# Shaping a minibinder against an SRPBCC domain

A methionine on one of the target's helices meets side chains from several parts of the starting binder. Around it lie aromatic residues, flexible loops and a few acidic groups. The target is an SRPBCC domain-containing protein from Chloroflexota, and the binder has 84 residues arranged around three helices.

Target sequence: MSETMKTQLTTPSEREMLVTRTFDAPRDLVWQMWTRAEHLKHWWGPDGWSLPICEIDFRPGGSWFYCMAGPDDMQSCGKATYLEIAVPERLVYEDAFTDDAGNPMEGMPVAHITIEFVEAGDKTTVLNTVRYPTKEARDQVLAMGVQAGIDQTWNRLEAYLATMPV

Starting binder: SDNKEIFKLFLKYFQIHFIALEMIDFLREIVDRFPDRGSEEARYVRDRLDRFEDLLDEFLEVLQRLAHERNDSLFFFFAFLFFR

Nothing here is measured: the structures are predicted, and each outcome reflects a computed score for the interface. Every variant mutates the current lead, the best binder so far, and is compared with it.

## The third helix and the tail

Problem: What happens when the binder's tail residue changes, Arg84 to Gln?

Solution: The variant ranks about the same, so the starting design stays. Arginine hydrogen bonds to the target's Ser76 and Cys77 backbone and rests against Trp44, Tyr66 and Phe97. Glutamine keeps only the Trp44 and Tyr66 packing, suggesting that arginine's extra reach is dispensable.

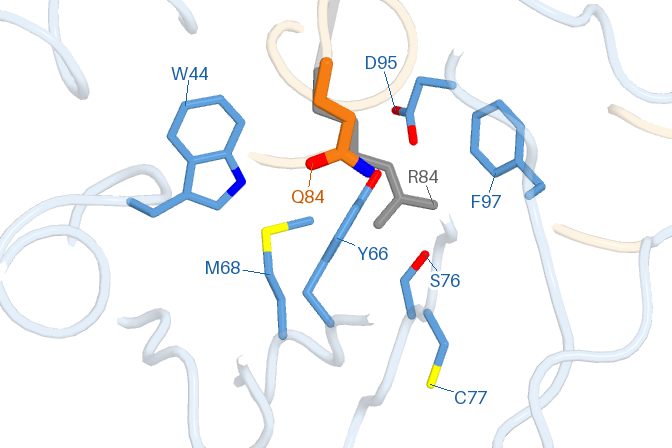
Arg84 to Gln near the target's Trp44, Tyr66 and Phe97, with the old side chain gray, the new one orange and target residues blue. The close-ups each come from a single predicted structure, whose polar contacts are dashed; the discussion ignores those that don't recur across predictions.

Problem: How does Phe78 to Tyr affect the third helix?

Solution: The modelled interaction gets weaker, and the mutation is dropped. Phenylalanine only grazes the target's Met144, while tyrosine finds no consistent partner. So small a contact change does not explain the result.

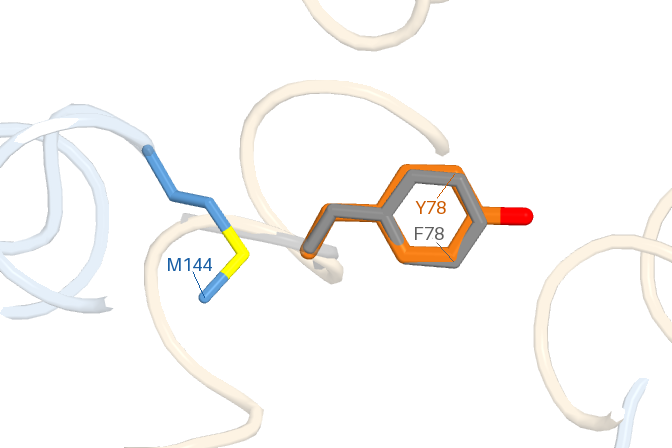
Phe78 to Tyr beside the target's Met144.

Problem: What do Phe76 to Asn, Ala79 to Gln and Arg84 to Gln do together?

Solution: The modelled interface improves, and all three enter the current lead. Asn76 gives up phenylalanine's packing on the target's Pro46 and Ala148, keeps Gln152, and hydrogen bonds to the Asp47 backbone. Gln79 settles against the target's Gly145, which alanine only brushed, and Gln84 now hydrogen bonds to Tyr66.

Amides plausibly suit these loops, whose backbone offers polar partners. Since Arg84 to Gln alone is neutral, the other mutations probably contribute, but their shares are unknown.

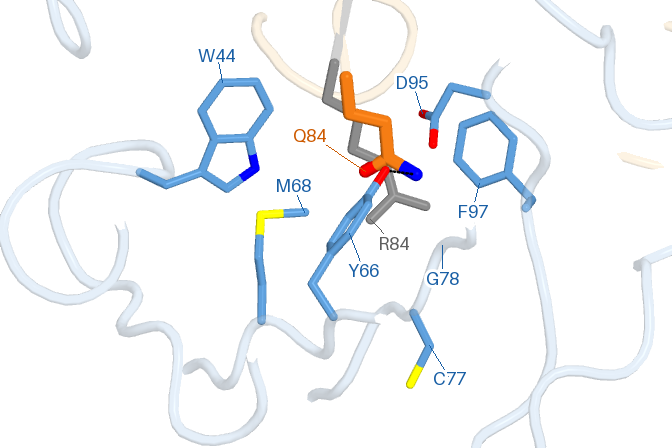
Arg84 to Gln among the target's Trp44, Tyr66, Asp95 and Phe97.

## The first helix and the aromatic contacts

Problem: What follows from Leu21 to Ser in the first helix?

Solution: This variant is inferior by the score and is set aside. Leucine lies against the target's Glu136 and Gln140, whereas serine just hydrogen bonds to Gln140. Even polar residues have carbon-rich stems, and covering them seems worth more than that bond.

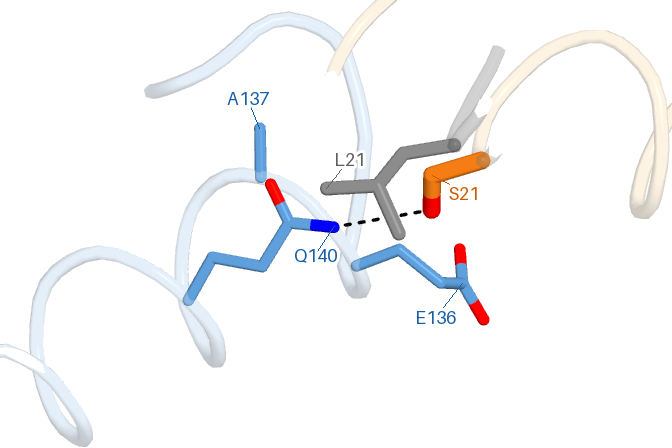
Leu21 to Ser near the target's Glu136, Ala137 and Gln140.

Problem: How does the combination of Phe18 to Tyr, Gln79 to Leu and Gln84 to Phe fare?

Solution: It ranks worse, and none is kept. Tyr18 leaves the target's Gln140 and reaches toward Gly107, Met108 and Pro133, while Leu79 adds contact with Gly149. Phe84 abandons the target's Tyr66 for a patch including Asp95, Ala111 and Ile113. Broader packing does not guarantee a better prediction, though no single mutation can be blamed.

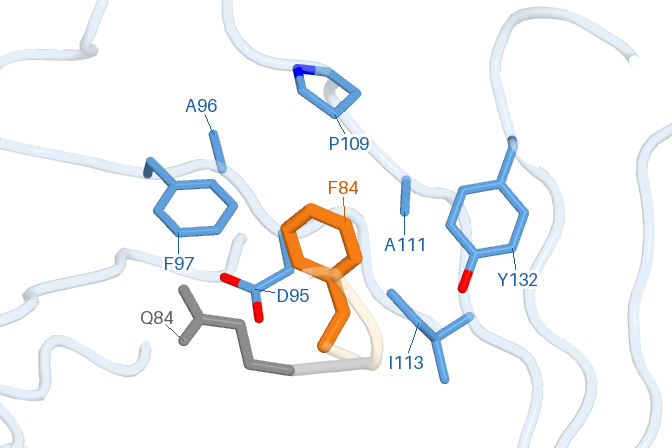
Gln84 to Phe among the target's Asp95, Phe97, Ala111, Ile113 and Tyr132.

Problem: What is the effect of Phe7 to Leu?

Solution: The modelled interaction hardly changes, and Phe7 stays. Leucine loses the ring's contact with the target's Trp49 but retains Met74 and Gln75. A nonaromatic hydrophobe appears sufficient here.

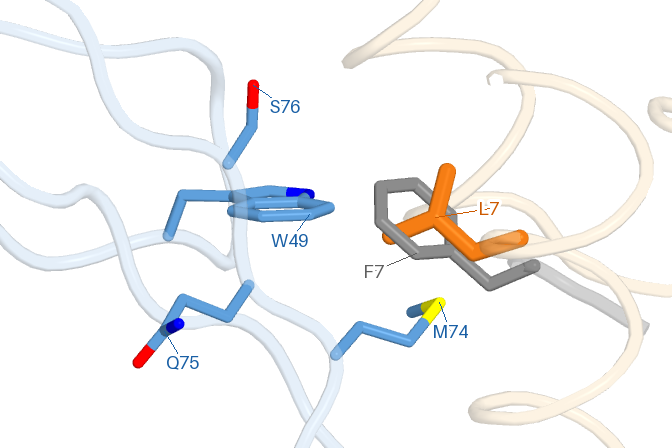
Phe7 to Leu beside the target's Trp49, Met74 and Gln75.

Problem: What about the same swap in the third helix, Phe77 to Leu?

Solution: This mutation is expected to enhance affinity and joins the current lead. Leucine preserves packing on the target's Pro46, Trp49 and Met68 and releases Ser76. The neighboring binder residue Asn76 also gains contact with Pro46. Perhaps the smaller side chain lets the helix sit more comfortably on this hydrophobic patch.

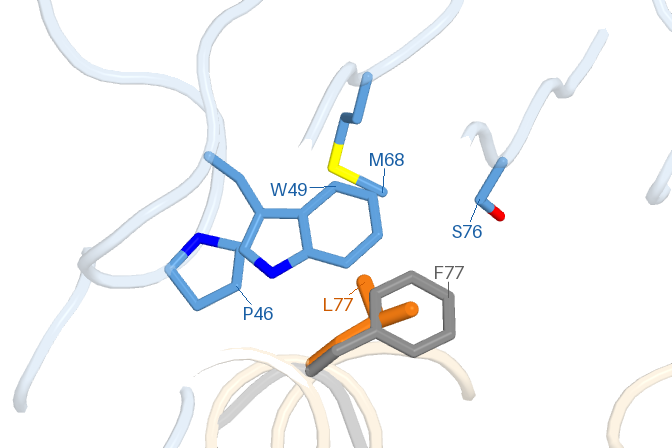
Phe77 to Leu against the target's Pro46, Trp49 and Met68.

Problem: What comes of combining Phe14 to Val, Phe18 to Val and Phe80 to Tyr?

Solution: The modelled interface deteriorates, so the phenylalanines remain. Val14 loses the target's Met108 and Met144, making a backbone hydrogen bond to Gln140 instead. Val18 keeps the target's Ala137 and picks up Glu136 but loses Pro109, Gln140 and Val141. Tyr80 no longer meets the target's Met68. Reduced hydrophobic coverage is a likely cause, but the mutations are not tested separately.

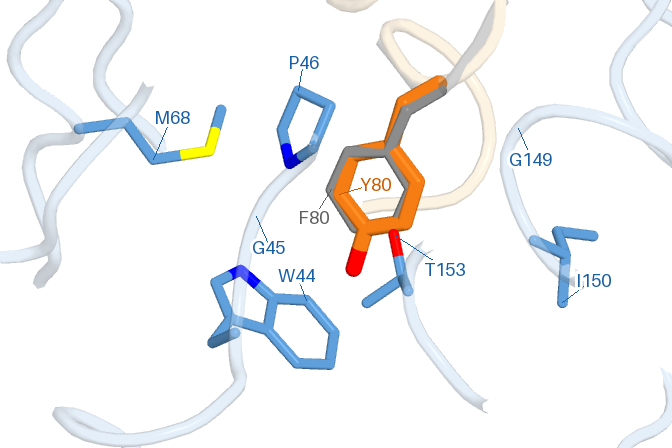
Phe80 to Tyr near the target's Trp44, Pro46, Met68 and Thr153.

## Polar positions around the site

Problem: How does the interface respond to Gln15 to Arg?

Solution: The ranking is essentially level, and Gln15 is retained. Both residues lie along the target's Met105 and Met108 and hydrogen bond to the Glu106 backbone. Either long hydrogen bond donor seems to serve, and the added charge forms no salt bridge.

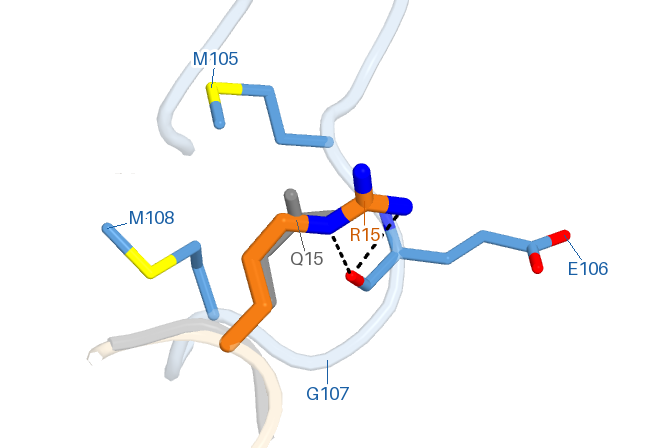
Gln15 to Arg along the target's Met105, Glu106 and Met108.

Problem: Back at the tail, what does Gln84 to Leu do?

Solution: The modelled interaction weakens, and the lead keeps glutamine. Leucine still meets the target's Tyr66 but exchanges Phe97 for Trp44. Because arginine and glutamine perform alike, this position may prefer a polar tip, although the contacts alone do not establish that.

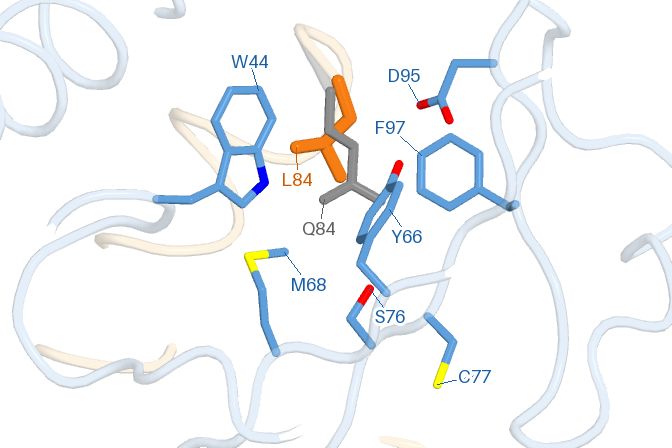
Gln84 to Leu near the target's Trp44, Tyr66 and Phe97.

Problem: What happens with Asp25 to His in the first helix?

Solution: The variant is superior by the score and becomes the current lead. Aspartate puts a negative charge beside the target's acidic Glu136. Histidine keeps the packing on the target's Thr134 and Glu136 and replaces the like-charge pairing with a hydrogen bond. Either difference could account for the gain.

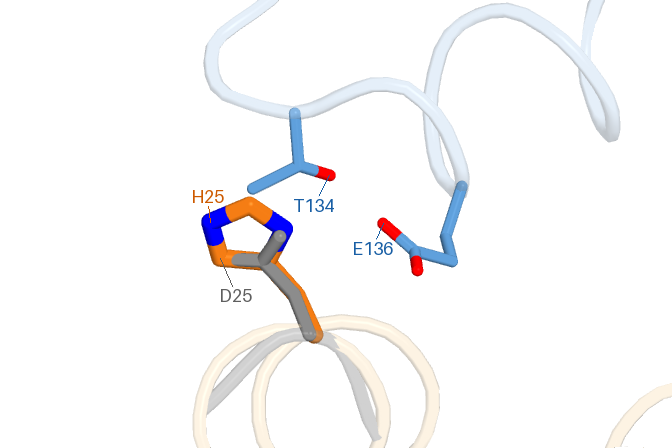
Asp25 to His beside the target's Thr134 and Glu136.

## Around the target's helical face

Problem: With His25 now nearby, how does Leu21 to Ser fare?

Solution: It ranks far worse and is discarded. Serine touches the target's Glu136 but loses Gln140 entirely. The binder's Leu60 also parts from Gln140, and its Glu53 ends up near the like-charged Glu136. Both serine variants suggest that leucine's bulk helps seat the binder here.

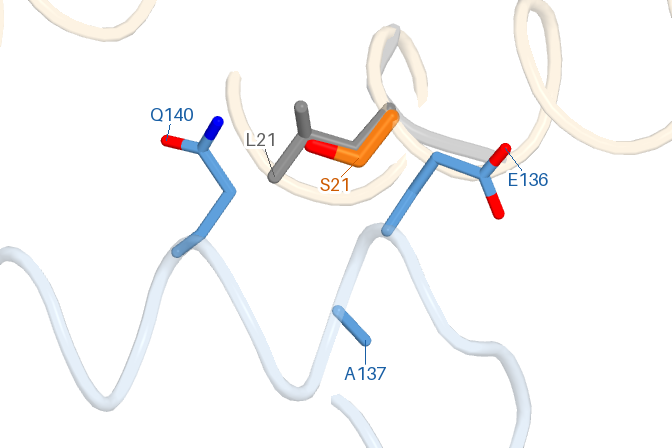
Leu21 to Ser next to the target's Glu136 and Gln140.

Problem: What does Phe82 to Met do in the binder's tail?

Solution: The mutation is expected to reduce affinity, so Phe82 stays. Methionine meets the same target residues, Phe97, Met108, Pro109, Val141 and Met144, and preserves the backbone hydrogen bond to Tyr132. These matching contacts leave the loss unexplained, though a rigid ring may fill the pocket better than a flexible chain.

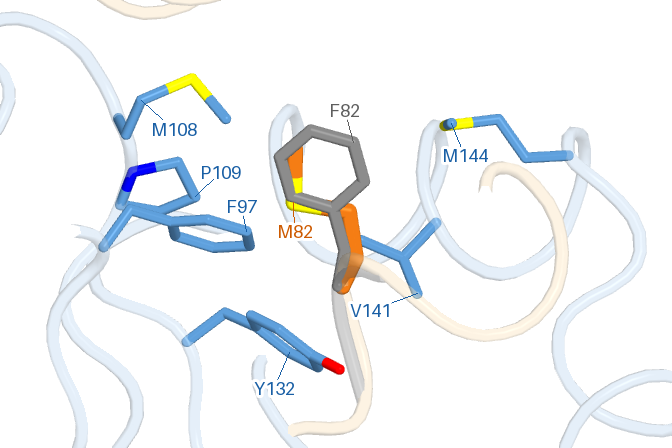
Phe82 to Met among the target's Phe97, Met108, Pro109, Val141 and Met144.

Problem: What is the outcome of His25 to Ala?

Solution: The modelled interface holds about steady, and His25 is kept. Alanine still touches the target's Thr134 and Glu136 but offers no side-chain hydrogen bond. This suggests that the earlier gain comes mainly from removing aspartate's charge.

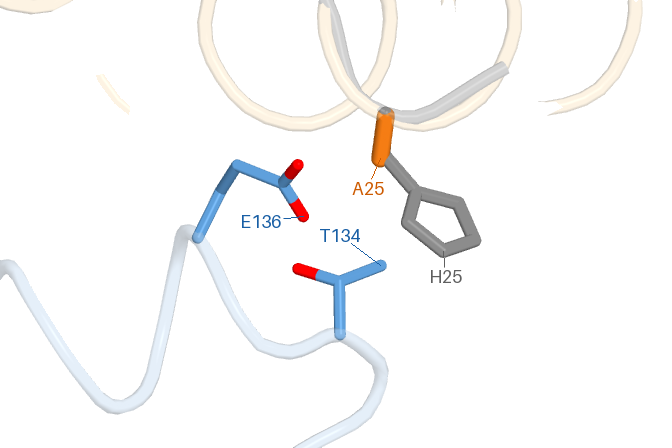
His25 to Ala beside the target's Thr134 and Glu136.

Problem: How does Leu60 to Val affect the second helix?

Solution: Predicted affinity is about unchanged, and Leu60 remains. Both side chains rest on the target's Gln140 and Met144, so the shorter hydrophobe apparently reaches far enough.

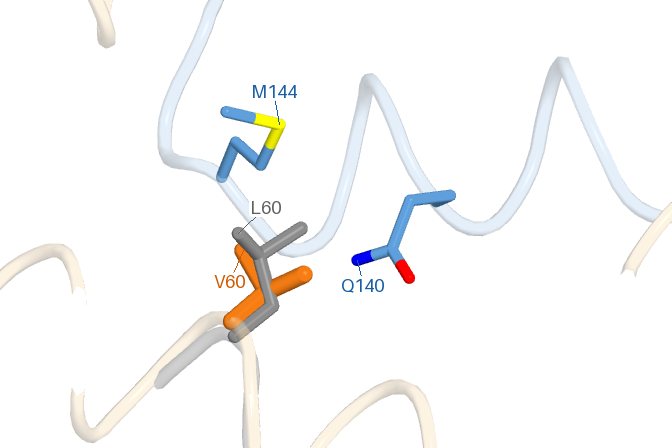
Leu60 to Val against the target's Gln140 and Met144.

## What this target wants

The best design carries Asp25 to His, Phe76 to Asn, Phe77 to Leu, Ala79 to Gln and Arg84 to Gln. It ranks far better than the start, and its interface is predicted with confidence.

Final binder: SDNKEIFKLFLKYFQIHFIALEMIHFLREIVDRFPDRGSEEARYVRDRLDRFEDLLDEFLEVLQRLAHERNDSLFNLFQFLFFQ

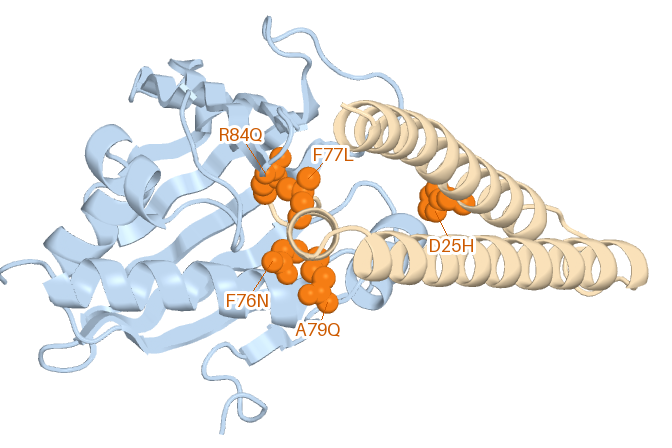
The final complex, with the target pale blue, the binder pale orange and side chains that differ from the start as orange spheres.

The predictions favor hydrophobic packing of the right shape. Binder position 82 prefers phenylalanine to methionine in the pocket by the target's Phe97 and Met144. Position 77 prefers leucine to phenylalanine against the target's Trp49, and position 21 wants leucine's bulk over Glu136 and Gln140. The binder's Phe14, Phe18 and Phe80 also carry much of the packing, though they are only tested in combinations, and Phe83 packs against the target untested.

At the polar positions, the predictions favor an uncharged residue at binder position 25 and glutamine or arginine at 84. Asn76 and Gln79 are supported as part of a group. There is room for leucine at 7, arginine at 15 and valine at 60.

The modelled results argue against an acid at binder position 25, serine at 21, tyrosine at 78 and leucine at 84.